The target was a fimbrial protein from Escherichia coli, or possibly a single domain of one, and the binder was a 122-residue nanobody.

Target sequence: ELTGAGKQVYTATRVRVTFDGIPGETPDKFSLTGQADGINMQIMDNYGYPARAGKSMPPLILRGNEDGLDYSLRIVRNGYPLKAGDYYAALRFKLDY

Starting nanobody: QVQLVESGGGVVQAGGSLRLSCAASGSNVRIYKMAWYRQAPGNVRRLVAAIKTFNGKTNYEDSVRGRFTISRDNAENTVSLQMNSLKPEDTAIYYCNVRYYDPDYEDAGESWGQGTQVTVSS

Structure prediction before any mutation:
């Protein structure tokens, strides 16, 4: 049996990820909607770079099935008084390679 | 941008041990993954073990799990591979690999060592 992927299993590929959404109080944060206030969301890559809405993250070299994309979410203060409540965000991401 | 120097290869009897070492030097870059690959004659280069620098998480090829240990020096850009219970099937050229981000060029990079021969006699 011959598969279409048989020749170059595990080829390294440069990948750029962009997260898009509504910016928060600073460019390195995203706005949240809902009843909560005083908070933003931050998306971080594996080496500590925070996402900026609409801007590419530092690129990565991914190789076949050895690698995946990992990003962390955290809730951070935005400088305004805290208000408890529900919160949510809608985000889009794009992969370029 | 990142130069790699490998050491520790050689000839050993089956059941023996070797420790490979790889020192990374060069530009002020952010290394995010360090790994060892190997290539036996007539075969493709394959991942043996990898370690992520941000959390220390490791990944191993199934055939070496429990026998090989990858580790990184916290204070230095040095990665090691402790190879125990060696088998003739482990005979290969072993290559150090690092992946990094260069913030000055805003680009990712990958560097390979020159390779070091490991030969396991039966």
């Amino acid at each position: 049996e011959l598969t279409g992927a048989g020749k170059q299993v595990y080829t390294a590929t440069r990948v750029r990820v962009t997260f898009d959404g509504i910016p928060g109080e600073t460019p390195d944060k995203f706005s949240l909607t809902g009843q909560a206030d005083g908070i933003n969301m931050q998306i971080m890559d594996n080496y500590g770079y925070p996402a900026r809405a609409g801007k590419s993250m530092p690129p990565l070299i991914l190789r076949g099935n050895e690698d995946g994309l990992d990003y962390s979410l955290r809730i951070v203060r935005n400088g305004y008084p805290l208000k408890a409540g529900d919160y949510y965000a809608a985000l889009r991401f794009k992969l370029d390679y | 941008q990142v130069q790699l120097v490998e050491s520790g290869g050689g000839v050993v009897q089956a059941g023996g041990s070797l420790r490979l070492s790889c020192a990374a030097s060069g530009s002020n870059v952010r290394i995010y993954k360090m790994a060892w690959y190997r290539q036996a004659p007539g075969n493709v280069r394959r991942l043996v073990a990898a370690i992520k620098t941000f959390n220390g998480k490791t990944n191993y090829e199934d055939s070496v799990r429990g026998r090989f240990t990858i580790s990184r020096d916290n204070a230095e850009n040095t990665v090691s591979l402790q190879m125990n219970s060696l088998k003739p099937e482990d005979t290969a050229i072993y290559y150090c690999n690092v992946r990094y981000y260069d913030p000055d060029y805003e680009d990712a990079g990958e560097s390979w060592g020159q390779g070091t021969q490991v030969t396991v006699s039966s």

The site combined target strand residues, including R14, R16, I61 and R63, with loops carrying N46 to Y49, P58 and P59, and the acidic E66, D67 and D70. Numbering is sequential along each chain and follows no antibody scheme. Each candidate was built on the best design so far, the incumbent, and compared with it. All structures and outcomes here were predicted by computation, and none was measured.

## Candidate 1

Introducing R99I+Y101M into CDR3 brought a large decline in predicted binding. Binder R99 had formed salt bridges with target E66 and D67 and a hydrogen bond to the backbone of target I61, while binder Y101 lay against target Y47, P58 and P59. The replacements offered neither charge nor ring, which may explain why the candidate could not be placed reliably on the target.

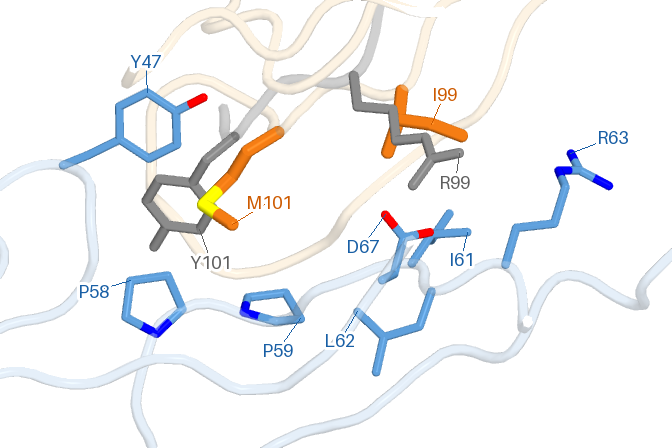
R99I+Y101M near target Y47, P59, I61 and D67, with old side chains gray, new ones orange and target residues blue. These views use one predicted model apiece and draw its polar contacts as dashes; only those that persist from model to model count as bonds in the text.

## Candidate 2

The prediction for D107W+A108M, also in CDR3, was weaker binding. Binder D107 had paired with target R14 and R16, whereas tryptophan found no steady partner. Binder M108 still touched target P59 and I61 but lost the backbone hydrogen bond to target R14. The nanobody shifted, perhaps to accommodate the added bulk, and the starting design stayed the incumbent.

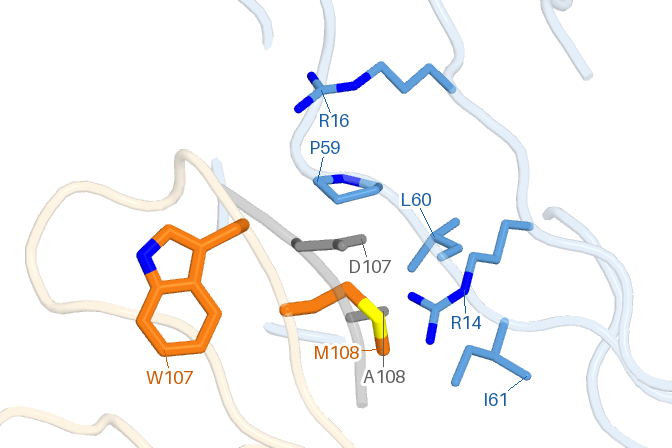
D107W+A108M beside target R14, R16, P59 and I61.

## Candidate 3

Variant K57R+A108S+G109W, modelled against the target, showed a gain in affinity. In CDR3, serine 108 kept the backbone hydrogen bond to target R14 and added a bond to the backbone of target P59, something alanine's methyl group cannot do. Binder W109 only grazed target R14 and I61, and R57 in CDR2 made no lasting contact. The new hydrogen bond was a plausible contributor, though it was not tested alone. All three changes were carried forward.

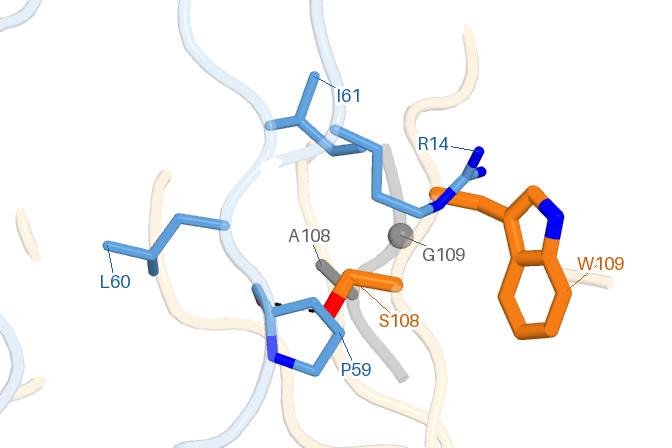
A108S and G109W beside target R14, P59, L60 and I61.

## Candidate 4

S108P+W109S was probably a much worse binder, according to the prediction. Proline has neither a backbone NH nor a hydroxyl, so it was poorly equipped to reproduce the hydrogen bonds from binder S108 to target R14 and P59. No dependable complex emerged to confirm this, and the loss of binder W109 may also have mattered.

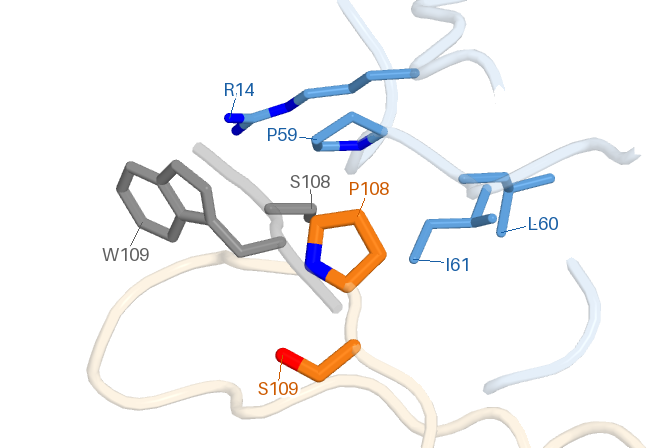
S108P+W109S with target R14, P59 and I61.

## Candidate 5

With F54Y+E110D came a steep decline in predicted binding. In CDR2, the ring at 54 moved from target Y47 and G48 to target N46 and Y47. In CDR3, the shorter D110 kept the salt bridge to target R63 and touched target I61. Both changes were chemically conservative, and the contacts did not explain so large a loss.

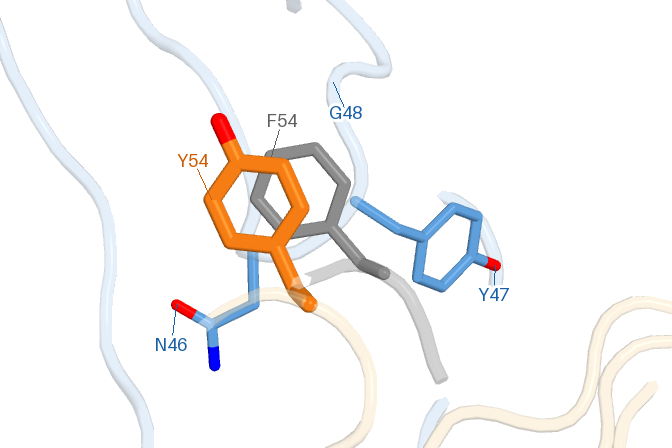
F54Y beside target N46, Y47 and G48.

## Candidate 6

F54G+Y101K+S108T was predicted to weaken binding greatly. It removed two binder rings, F54 from against target Y47 and G48, and Y101 from against target P58 and P59. Threonine kept a hydroxyl at binder position 108 but added a methyl group near the target backbone. Lost packing and crowding were both possible causes, but there was no reliable bound structure to inspect.

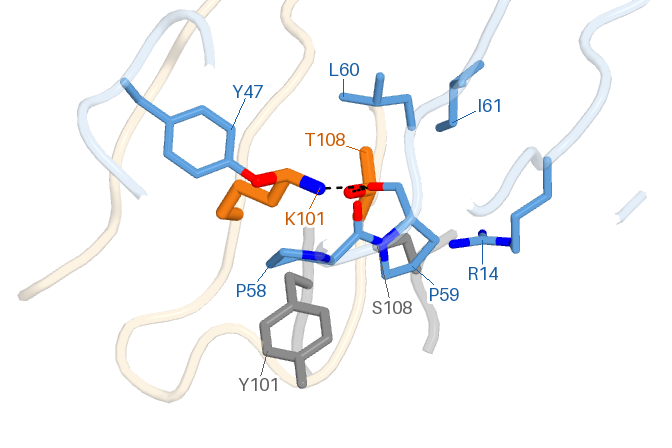
Y101K and S108T among target R14, Y47, P58, P59 and I61.

## Candidate 7

Assessed against the target, R99W+Y101F+S108L gave a large loss in computed affinity. Tryptophan could not replace the salt bridges from binder R99 to target E66 and D67, nor leucine the side-chain hydrogen bond from binder S108 to target P59. The candidate found no convincing placement, and any cost of removing the hydroxyl from binder Y101 could not be separated out.

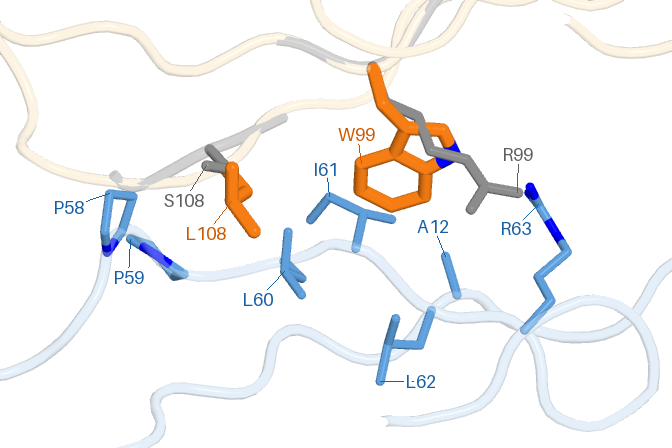
R99W and S108L near target P59, I61 and R63, with the two designs superimposed.

## Candidate 8

The prediction marked Y32S+T53N as probably a better binder. In CDR1, Y32 had touched target Y47 and L60 and hydrogen-bonded to the backbone of target I61. The smaller serine sat against target N46 and Y47, while N53 in CDR2 just brushed target N46.

Elsewhere, binder R30 gained packing and a hydrogen bond at target Y47, and binder K52 formed a salt bridge with target D70, although a few other contacts were lost. Removing a large ring may have let the neighboring residues settle differently around this target loop. Both changes entered the incumbent.

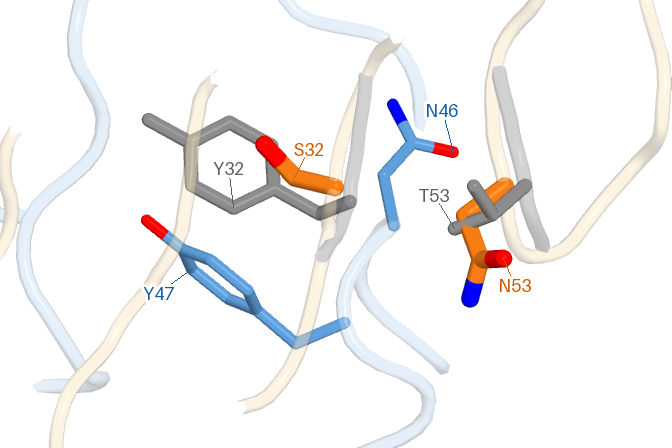
Y32S+T53N beside target N46 and Y47, with the two designs superimposed.

## Candidate 9

Introducing N53V+Y101W produced a large decline in predicted binding. Binder N53 had made little contact, but binder Y101 by now nestled among target Y47, Y49, P58 and P59. Aromatic rings pack well against prolines and other rings, yet tryptophan may have been the wrong shape for this space. Without a trustworthy complex, an effect of the valine could not be excluded.

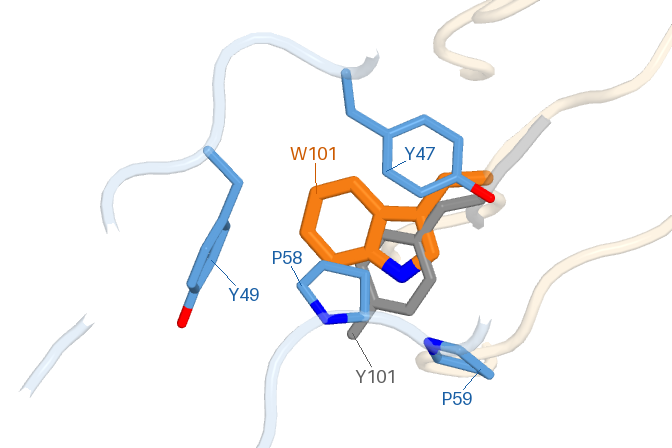
Y101W among target Y47, Y49, P58 and P59.

## Candidate 10

The expectation from modelling was that F54A+D107G+S108A weakened binding considerably. Binder A54 retained the backbone hydrogen bond with target N46 but lost the ring's contacts with target M44, G48 and S72. Binder G107 gave up the salt bridge to target R14, and binder A108 lost serine's hydrogen bonds to target Y47 and P59. The nanobody still docked, but all three trimmed side chains had given up interactions.

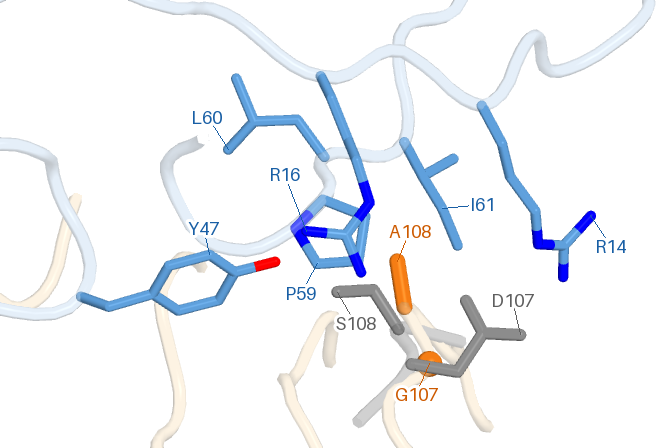
D107G and S108A near target R14, R16, Y47 and P59.

## Candidate 11

Variant R30L+R99L+P103A showed a loss in predicted affinity. Binder L30 still lay against target Y47, and binder L99 against target I61, but the arginines' hydrogen bonds to those backbones were gone, as were the salt bridges from position 99 to target E66 and D67. CDR3 position 103 had no steady contact in either form. Nonpolar packing alone seemed a poor substitute for the polar interactions.

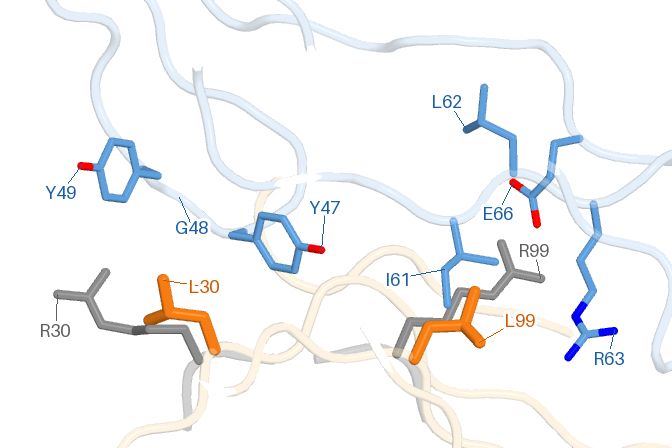
R30L and R99L with target Y47, Y49, I61 and E66.

## Candidate 12

S32N+S108P+W109V came out of the calculation as probably a far worse binder. It enlarged binder S32 beside target N46 and Y47, shrank the lightly engaged binder W109, and again put proline at 108. As with the earlier proline candidate, no credible bound arrangement appeared, consistent with a need for the backbone hydrogen bond to target R14.

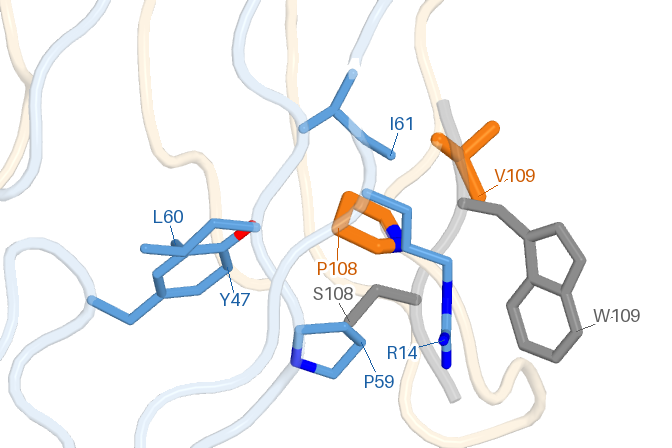
S108P and W109V near target R14, Y47, P59 and I61.

## Candidate 13

Making the changes I31L+F54T+R99L led to a sharp decline in predicted binding. CDR1 residue I31 had been marginal, but binder F54 had covered target M44, N46, G48 and S72, and binder R99 had paired with target E66 and D67. This candidate could not be docked with confidence. Since candidate 11 had docked with L99, the changes at 54 or 31 probably contributed.

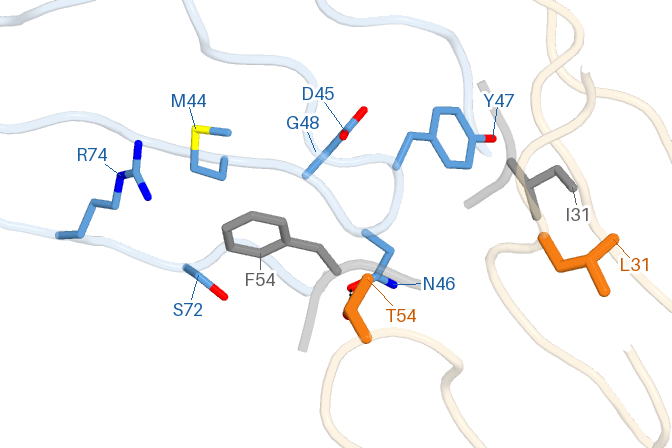
I31L and F54T near target M44, N46, Y47, G48 and S72.

## Candidate 14

I31V+K52H+R57Q was predicted to leave binding about the same. Both CDR2 salt bridges to target D70, from K52 and R57, disappeared, while binder H52 gained a hydrogen bond to target N46. Binder V31 remained as peripheral as isoleucine had been. Either the new bond compensated or those salt bridges were worth little, as is common for exposed charge pairs. The changes were not kept.

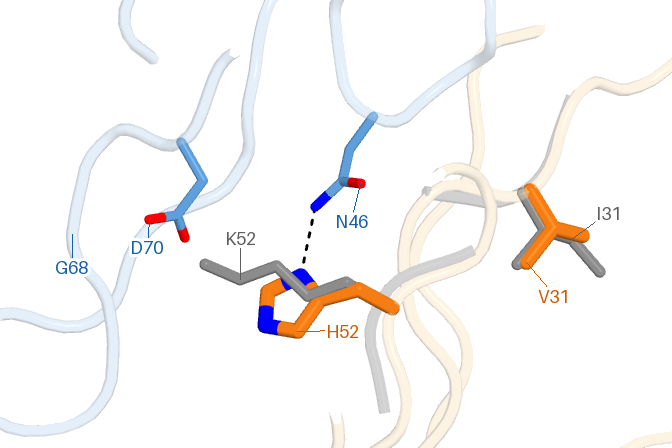
I31V and K52H with target N46, G68 and D70.

## Candidate 15

Modelled against the target, Y100I+Y101L+S108N showed a large loss in affinity. In CDR3, Y100 had only skimmed target Y47, so the likelier causes were the missing ring at 101 and the larger side chain at 108. Asparagine can form hydrogen bonds, but perhaps not in the space serine occupied beside target P59. The complex was too uncertain to settle this.

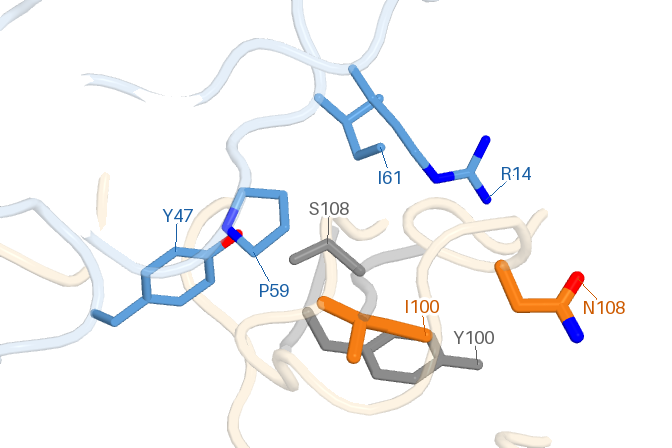
Y100I and S108N near target R14, Y47, P59 and I61, with the two designs superimposed.

## Candidate 16

The computed verdict on R30I+S32G was probably a worse binder. Binder I30 preserved packing with target Y47 and Y49 but lost arginine's hydrogen bond to the Y47 backbone, and binder G32 hardly reached target N46 and Y47. As in candidate 11, a nonpolar residue at 30 accompanied a decline, although glycine's reduced contact and greater flexibility could also have contributed.

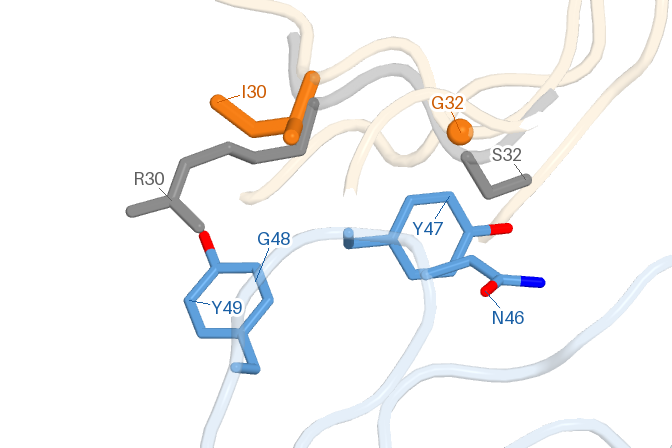
R30I+S32G beside target N46, Y47, G48 and Y49.

## Candidate 17

Introducing K52R+R57K+Y100R gave a large decline in predicted binding. The two CDR2 changes preserved the positive charges that had paired with target D70, and binder Y100 had made only slight contact with target Y47. Even so, no reliable complex was found. The old contacts did not explain this, though Y100 might have helped shape CDR3.

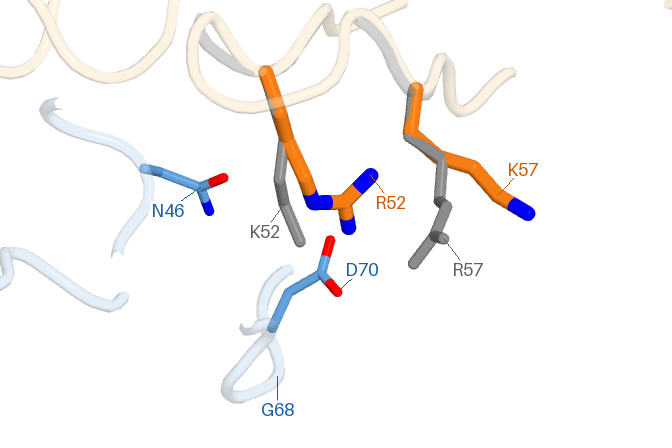
K52R and R57K near target N46, G68 and D70, with the two designs superimposed.

## Candidate 18

S32Y+N53T+S108A, which restored three starting residues, was predicted to weaken binding greatly. Binder Y32 regained its contacts with target L60 and I61, while T53 made little contact. However, binder R30 lost its hydrogen bond to target Y47, and binder A108 lacked serine's bonds to target Y47 and P59. This supported the idea that the two serines suited the site, without isolating either.

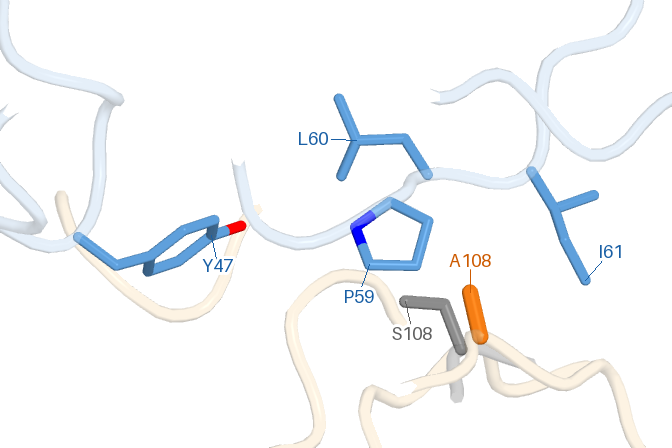
S108A beside target Y47, P59, L60 and I61.

## Candidate 19

Variant I31V+K52G+R99K, assessed against the target, showed a gain in predicted affinity. Binder K99 kept the packing on target I61 and the salt bridge to target D67, but lost arginine's links to target E66 and the I61 backbone. Binder V31 stayed peripheral, and binder G52 gave up the salt bridge to target D70.

The new contacts appeared next door, where binder N53, F54 and N55 each added a hydrogen bond with target N46. Glycine may have allowed CDR2 to fit more closely around that residue, though the three changes were not separated. All were kept.

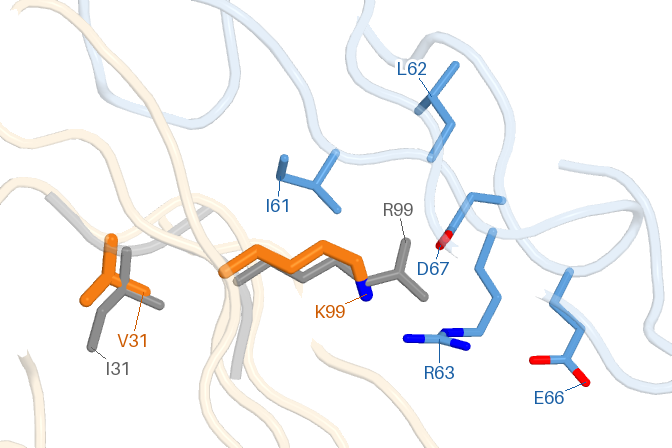
I31V and R99K, shown with target I61, R63, E66 and D67.

## The final design

Candidate 19 was the best design overall, differing from the start by I31V+Y32S+K52G+T53N+K57R+R99K+A108S+G109W. Its predicted binding was far better than that of the starting nanobody, with moderate confidence in the modelled interface.

Final sequence: QVQLVESGGGVVQAGGSLRLSCAASGSNVRVSKMAWYRQAPGNVRRLVAAIGNFNGRTNYEDSVRGRFTISRDNAENTVSLQMNSLKPEDTAIYYCNVKYYDPDYEDSWESWGQGTQVTVSS

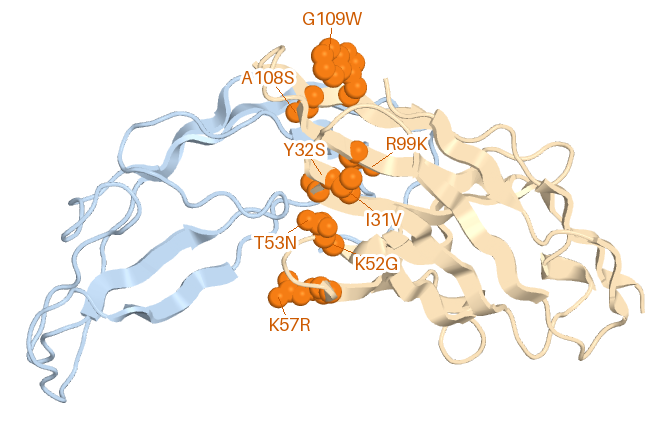
The whole final complex, with the target pale blue, the binder pale orange and side chains that differ from the start as orange spheres.

## What the target wanted

Because every candidate combined changes, these preferences were inferred from patterns. In CDR3, the predictions favored tyrosine at 101 against target Y47, Y49, P58 and P59, and a small serine at 108 that hydrogen-bonded to target R14, Y47 and P59. They also favored complementary charges: a positive side chain at binder 99 near target D67, aspartate at 107 for target R14, and glutamate at 110 for target R63. Binder K33, Y37 and L47 also met target E66 or D67, but were never varied.

Around the target loop from N46 to Y49, the predictions favored a binder with arginine at 30, serine at 32, phenylalanine at 54, and a CDR2 able to make several hydrogen bonds with target N46. The salt bridge from binder 52 to target D70 appeared dispensable.

The changes to avoid, on these predictions, were proline or anything larger than serine at binder 108, nonpolar replacements at 30 or 99, and removal of the acid at 107. Every candidate that replaced binder F54 or Y101 also fared far worse, even when the new residue was another aromatic.